Student: What surface does this nanobody cover? Its target is an Actinomycetes protein containing a mycothiol-dependent maleylpyruvate isomerase metal-binding domain.

Target sequence: MSVARDERKALVDLMTELGPDAPTLCGTWTNRDLAAHLAIRERRPDTAPGILLKPFAKWSEKVQDDYAHKAWGELLELVRTPPFWIQPLDSYINTTEYFVHHEDVRRAQADWEPRPYDGKREHVLWKFLPFTARMTYRSSPVGVTLVRPDGAHIVAKPGANGVVITGEVAELVMLAFGRDQARVEYSGDADAVERVRSLNRSV

Starting nanobody: EVQLVESGGGLVQPGRSLTLSCAASGFILGVGNPGWYRQAPGKQRELVAAISGGRIIYADSVKGRFTISRDNAKNSIYLQMNSLRPEDTALYYCAAYLYLLNRGYWGQGTQVTVSS

Here is the predicted structure of the unmutated complex.
Amino acid sequence: MSVARDERKALVDLMTELGPDAPTLCGTWTNRDLAAHLAIRERRPDTAPGILLKPFAKWSEKVQDDYAHKAWGELLELVRTPPFWIQPLDSYINTTEYFVHHEDVRRAQADWEPRPYDGKREHVLWKFLPFTARMTYRSSPVGVTLVRPDGAHIVAKPGANGVVITGEVAELVMLAFGRDQARVEYSGDADAVERVRSLNRSV
Amino acid sequence: EVQLVESGGGLVQPGRSLTLSCAASGFILGVGNPGWYRQAPGKQRELVAAISGGRIIYADSVKGRFTISRDNAKNSIYLQMNSLRPEDTALYYCAAYLYLLNRGYWGQGTQVTVSS
Repeated sequence: MSVARDERKALVDLMTELGPDAPTLCGTWTNRDLAAHLAIRERRPDTAPGILLKPFAKWSEKVQDDYAHKAWGELLELVRTPPFWIQPLDSYINTTEYFVHHEDVRRAQADWEPRPYDGKREHVLWKFLPFTARMTYRSSPVGVTLVRPDGAHIVAKPGANGVVITGEVAELVMLAFGRDQARVEYSGDADAVERVRSLNRSV
Repeated sequence: EVQLVESGGGLVQPGRSLTLSCAASGFILGVGNPGWYRQAPGKQRELVAAISGGRIIYADSVKGRFTISRDNAKNSIYLQMNSLRPEDTALYYCAAYLYLLNRGYWGQGTQVTVSS
């Protein structure tokens, strides 16, 4: 079973346990909002233009509202059972999305702790991290390098007076997706560090 | 580029009212599930009020005193804060989450101080 499918199942099981009103790290989203997001993303790609383009916004809002008002069990089943055209992506590409959102639910709980090391999951996350990191730090005024505990690194932004961010792969991934709750260490000049931290400031 | 800009904070006496505003640019607020958070010194950031898919959510501590509203034409949200108490003193942040980008956005915050 793929890492992505394992993360999907674990996320749905956790949302079932915690209920629709539990918080997440996704800003004001509860588990209901997150489940609606995941279902819409896989089943209703026609909503994507309404995020940025005014003429399409009403349609996107309508679909978001419709999904958010579905019965909780129905909504969870939509997330648990991806449509057939998603299943090839669920083998590899969806790992990061479901990992990040699984952590969004976990880390919103008061006494969360990092999960045990999982070599297969870490490998997939590290493989895809360069793409996300380069996007996240594109506008950084200084260099940014991500370093994992064994010394392997990704240059997210080349440049002088760089900031080095050190942490487990899972934490570097969460940080690259804008979750400043990630447990990482920054090194570099204090001003440079603060400028880089502002790129990842969470809700 | 996505921006959220808060305004309207200040020093007020207990029992008085204050209105916070947040204007968004670079995305449509209505699809971002916008809301207000606050953070008092030494405390964790907490949700105050949010608009999510036509639902309005309030923290228990502000129910009946605070009202969130949205103006689609101005791409803005507001927080009407009535019957202010000293424990409402905090830095107030406007926030939204853009699901296609898997990223939350928030402003710099506006300080509200309620002092007797």

Tutor: It covers a mostly helical face and adjoining loops, where hydrophobic patches lie among charged residues. Every structure and binding change here is computed, not measured. Numbering runs sequentially along each chain, without an antibody scheme. Each step edits the best binder so far, called the template.

Student: What does V31T/N102V, in CDR1 and CDR3, do?

Tutor: Predicted binding is about unchanged, so the template stays. T31 keeps valine's contact with target I51 but loses S60. V102 trades a hydrogen bond to target H101 for packing against E97 and V100 and a backbone bond to R179. Gains and losses may cancel.

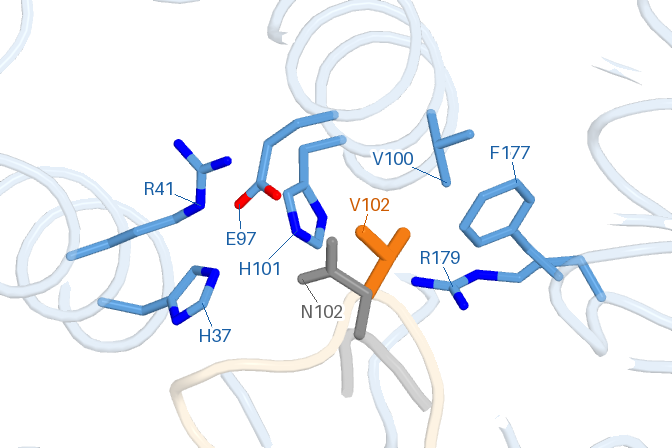
N102V, with the old side chain gray, the new one orange, and target residues including E97, H101 and F177 blue. Dashes in these pictures mark polar contacts in a single prediction; only those that persist from model to model count as bonds in the text.

Student: And G30E/V31Y, both in CDR1?

Tutor: The pair is predicted to diminish binding. G30 grazes target E61, and V31 rests against target I51 and S60. The variant cannot be placed reliably, so charge repulsion and crowding are only guesses.

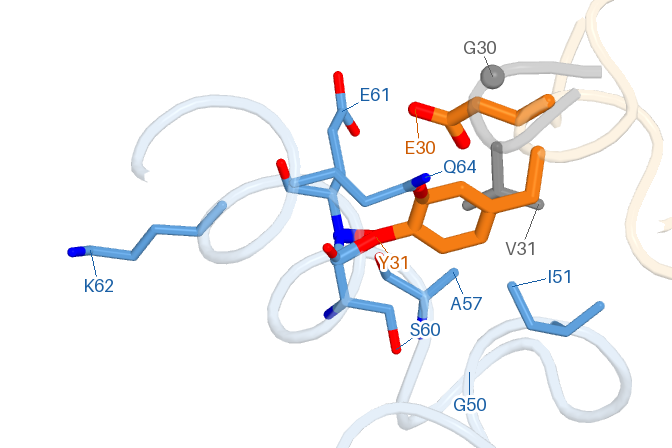
G30E/V31Y near target I51, S60 and E61.

Student: What about G30K/Y99Q, which also changes CDR3?

Tutor: This too is predicted to diminish binding, with no dependable pose. The template's Y99 packs against target W29, H37, I51 and Q64. Glutamine may be a poor substitute for that ring, though the lysine could also contribute.

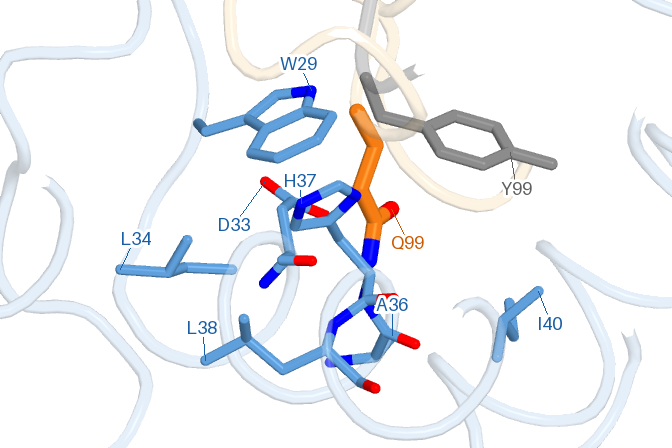
Y99Q, overlaid on the template's pose, near target W29, H37 and I40.

Student: How does N102S fare alone?

Tutor: It is predicted to boost binding and enters the template. Serine keeps the hydrogen bond to target H101 and adds one to E97, giving up contact with F177. Binder Y37 also gains a hydrogen bond to target T28. A small hydroxyl side chain seems to suit this polar spot.

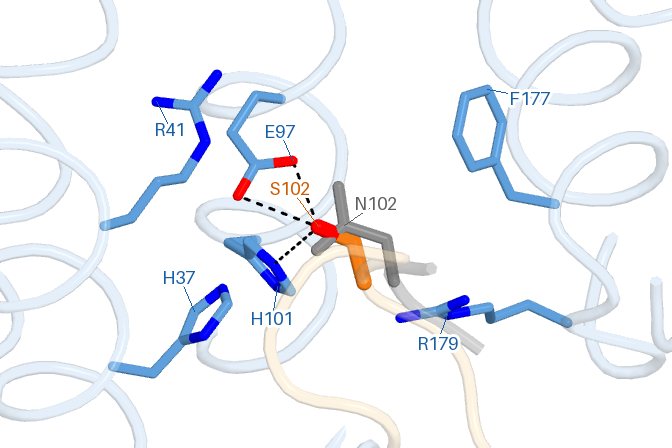
N102S beside target E97, H101 and F177.

Student: What happens with I28P/G53S, in CDR1 and CDR2?

Tutor: Expected binding diminishes sharply. I28 lies against target I51 through K54 and A57, with a backbone hydrogen bond to I51, while G53 only brushes target D65 and H69. No reliable pose emerges, but proline, rigid and lacking an amide hydrogen, could disrupt that backbone pairing.

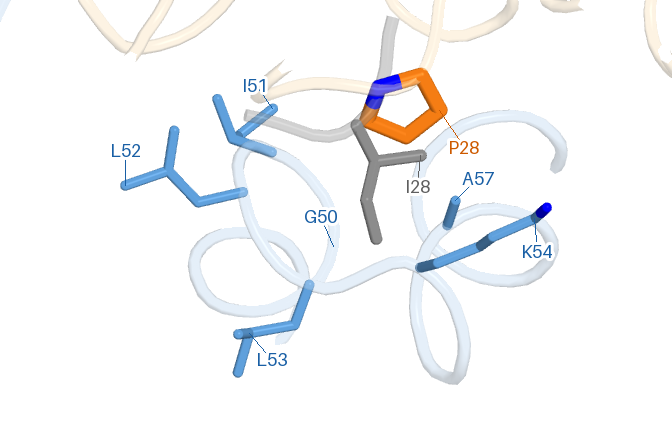
I28P beside target I51, L52 and K54.

Student: And G54H/Y105H, in CDR2 and CDR3?

Tutor: Modelled binding holds level, and neither edit is kept. Position 54 still only skims target D65, and 105 has no lasting contact. Binder V31 and Y37 lose contacts at little apparent cost.

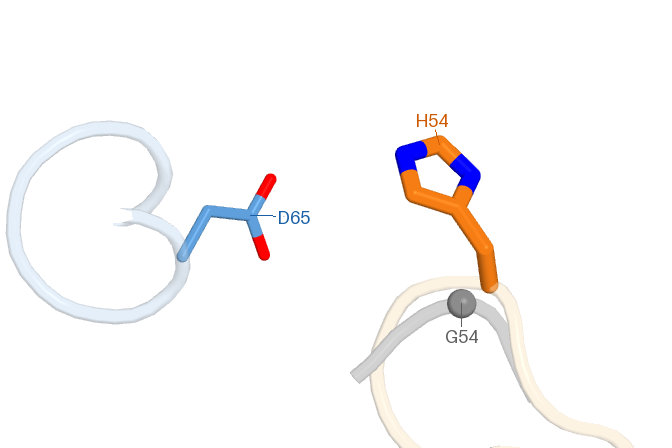
G54H near target D65, with the old binder overlaid on the new pose.

Student: What about two tryptophans, G30W/Y105W?

Tutor: Together they are predicted to boost binding, and both are carried forward. Where glycine hardly reaches target E61, W30 spreads its ring over A57 and E61. W105 makes no steady contact, so W30 is the likelier contributor, although this step cannot separate them.

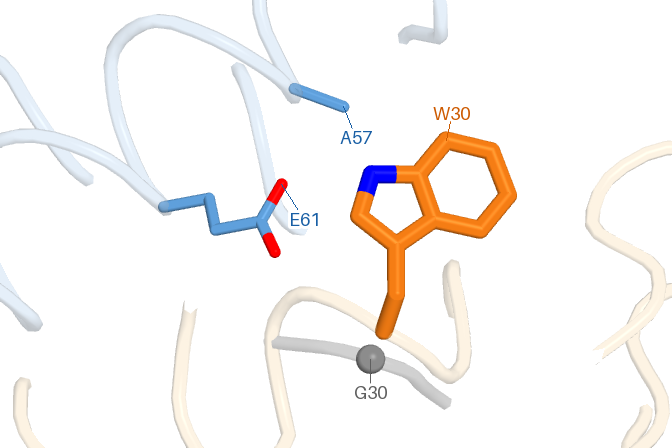
G30W beside target A57 and E61.

Student: How about G26D/G54P, in CDR1 and CDR2?

Tutor: They are predicted to diminish binding greatly. The glycines make only glancing contact with target L52 and E61, respectively, and the variant's placement is uncertain. Contacts don't explain this, though either loop might need glycine's flexibility.

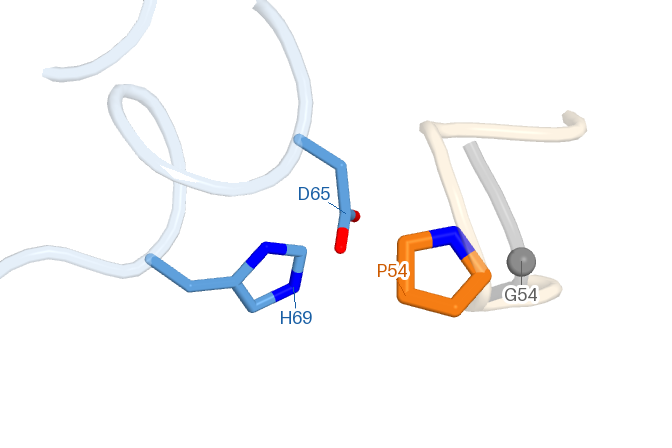
G54P, overlaid on the template's pose, near target D65 and H69.

Student: And N33S/Y99H, in CDR1 and CDR3?

Tutor: Predicted binding again diminishes steeply, without a trustworthy pose. N33 scarcely meets target Q64, but Y99 nestles among target W29, A36, I40, Q64 and A68 and hydrogen-bonds to D33. The smaller histidine probably cannot both fill that space and reach the aspartate.

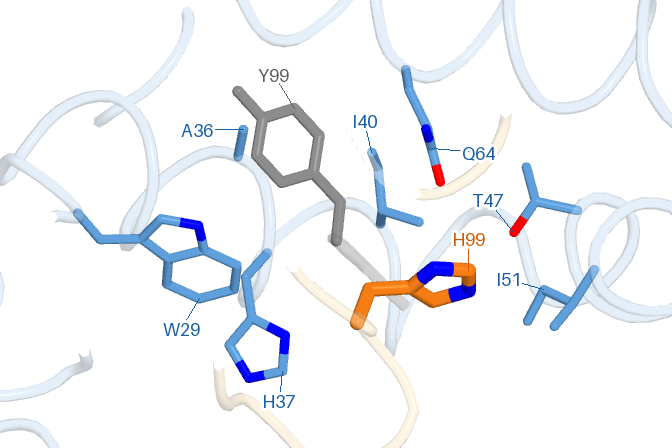
Y99H, overlaid on the template's pose, among target W29, A36, I40 and Q64.

Student: What does W30G/S102N do?

Tutor: Restoring these starting residues is predicted to diminish binding. Position 30 loses its packing against target A57 and E61. Asparagine keeps serine's present contact with target H37 and adds a hydrogen bond to H101, yet the combination fares worse.

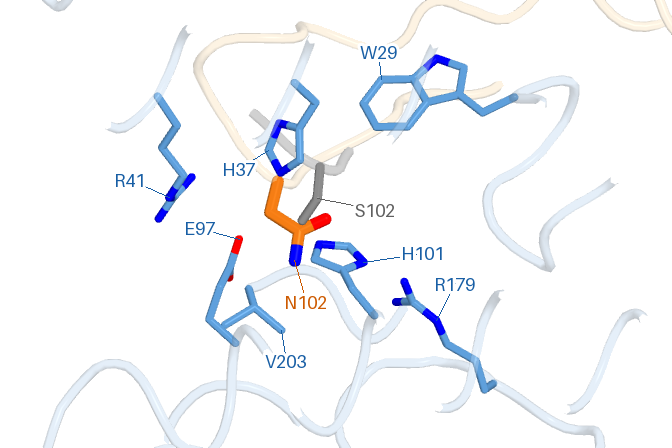
S102N near target H37, E97 and H101.

Student: What of G54R/Y97W, in CDR2 and CDR3?

Tutor: Computed binding barely moves, so the template stands. R54 forms a salt bridge with target D65, but binder R55 loses its hydrogen bond to target H69, perhaps an even trade. Either ring at 97 covers target G27 and W29.

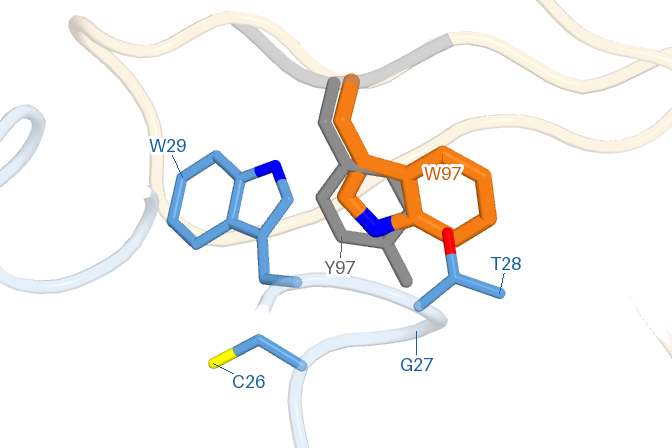
Y97W beside target C26 through W29.

Student: And R55L/G104Y, in the same loops?

Tutor: This step is predicted to diminish binding severely. Leucine loses arginine's hydrogen bond and packing with target H69. Y104 reaches target C26, G27 and V203, where glycine has no steady contact, but the pose shifts and binder V31 loses its packing. New contacts in one place can come with losses elsewhere.

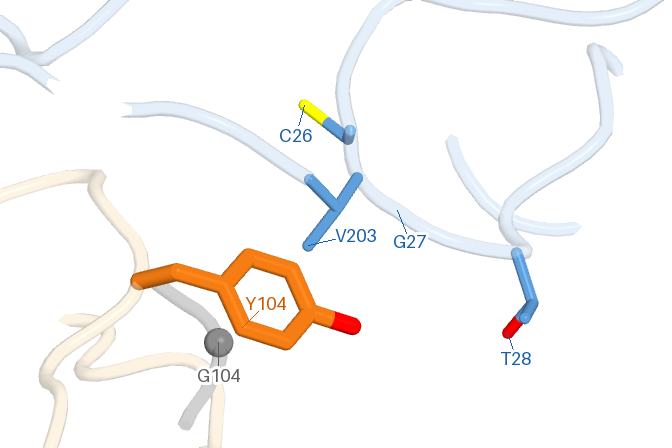
G104Y near target C26, G27 and V203.

Student: How does G53N/L98Y, also in those loops, turn out?

Tutor: It is predicted to boost binding and becomes the template. Glycine only skirts target E61 and D65, whereas N53 hydrogen-bonds to target D33. Y98 keeps leucine's contact with target I51. Binder F27, L47 and Y99 gain packing as V31 loses some, so the benefit may be spread out.

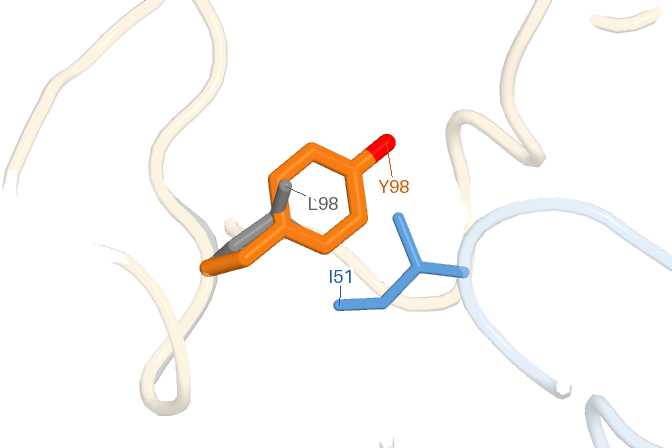
L98Y beside target I51.

Student: What about I28S/L101Q, in CDR1 and CDR3?

Tutor: Binding is expected to diminish a great deal. S28 retains the backbone bond to target I51 but loses the packing along I51 through K54. Q101 gives up leucine's contact with target I51 and its backbone bond to H37. Both edits put polar groups by a greasy patch, a plausible cause.

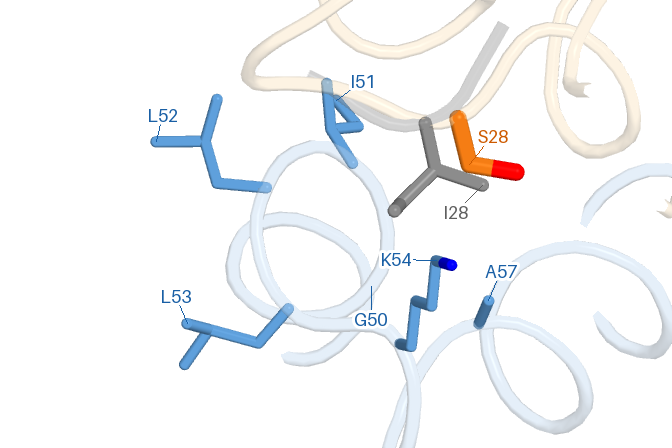
I28S beside target I51, L52, L53 and K54.

Student: And S102Y/G104N, within CDR3?

Tutor: These edits are predicted to diminish binding. Tyrosine replaces serine's hydrogen bond to target E97 with packing against E97 and F177 and a backbone bond to R179. Position 104 stays at the fringe. Bulk may suit 102 poorly, or the loop may miss its glycine.

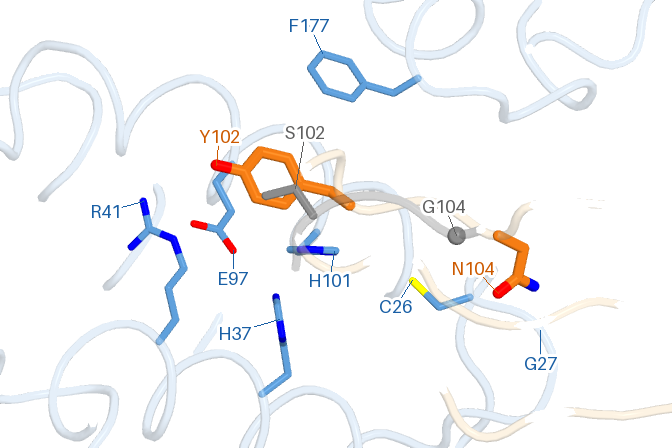
S102Y/G104N near target C26, G27, E97 and F177.

Student: What does V31P/L100I, in CDR1 and CDR3, give?

Tutor: A predicted boost in binding, so both edits join the template. P31 keeps valine's contact with target A57 and backbone bond to Q64, and adds E61. I100 exchanges target I51 for R41 while holding I40 and A48. Binder W30 also reaches target K58, perhaps because proline steadies the loop.

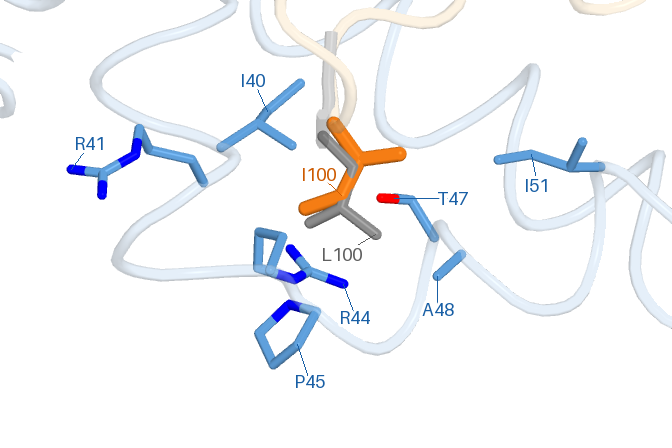
L100I among target I40, R41, A48 and I51.

Student: And I28M/Y97W, in those same loops?

Tutor: The combination is predicted to diminish binding. M28 keeps the backbone bond to target I51 but loses L52 and L53, while W97 adds target C26 and G27. Since Y97W also appears in a neutral step, suspicion falls on losing isoleucine's branched shape.

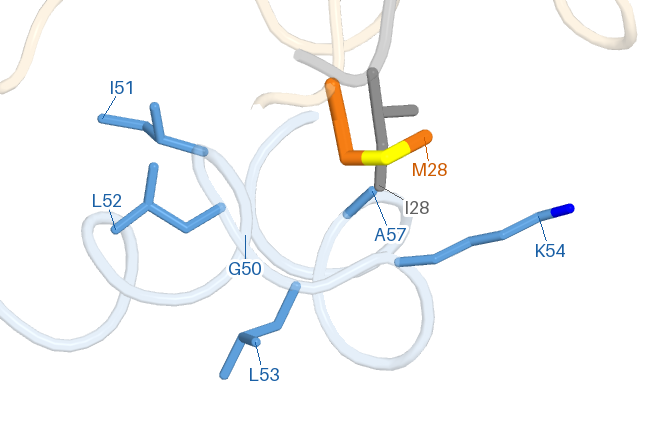
I28M beside target I51, L52 and L53.

Student: Which design is best overall?

Tutor: The one carrying G30W/V31P/G53N/L98Y/L100I/N102S/Y105W. These edits are predicted to boost binding greatly over the start, though confidence in the modelled interface is moderate.

Its sequence: EVQLVESGGGLVQPGRSLTLSCAASGFILWPGNPGWYRQAPGKQRELVAAISNGRIIYADSVKGRFTISRDNAKNSIYLQMNSLRPEDTALYYCAAYYYILSRGWWGQGTQVTVSS

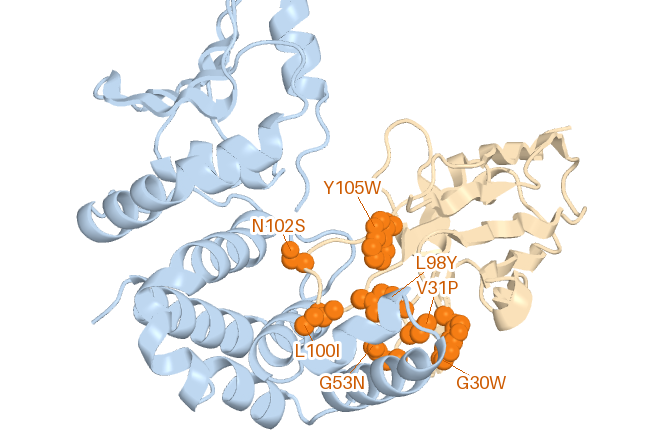
The final complex, with the target pale blue, the binder pale orange, and side chains that differ from the start as orange spheres.

Student: So what does this target want from a binder?

Tutor: The predictions favor two apparent anchors: a branched hydrophobic I28 along target I51 through K54, and Y99, whose ring fills the space by target W29 and I40 while it hydrogen-bonds to D33. Around them, they favor aromatic Y97 and Y98 against target W29 and I51, and aliphatic I100 and L101 against target I40, A48 and I51. Broad W30 and rigid P31 cover target A57 and E61, while 53 and 102 suit compact polar residues.

They disfavor proline or serine at 28, smaller polar replacements at 99 and bulk at 102, as well as G26D/G54P and R55L/G104Y. Only N102S appears as a lone edit, so the other preferences are inferences from paired edits and their contacts.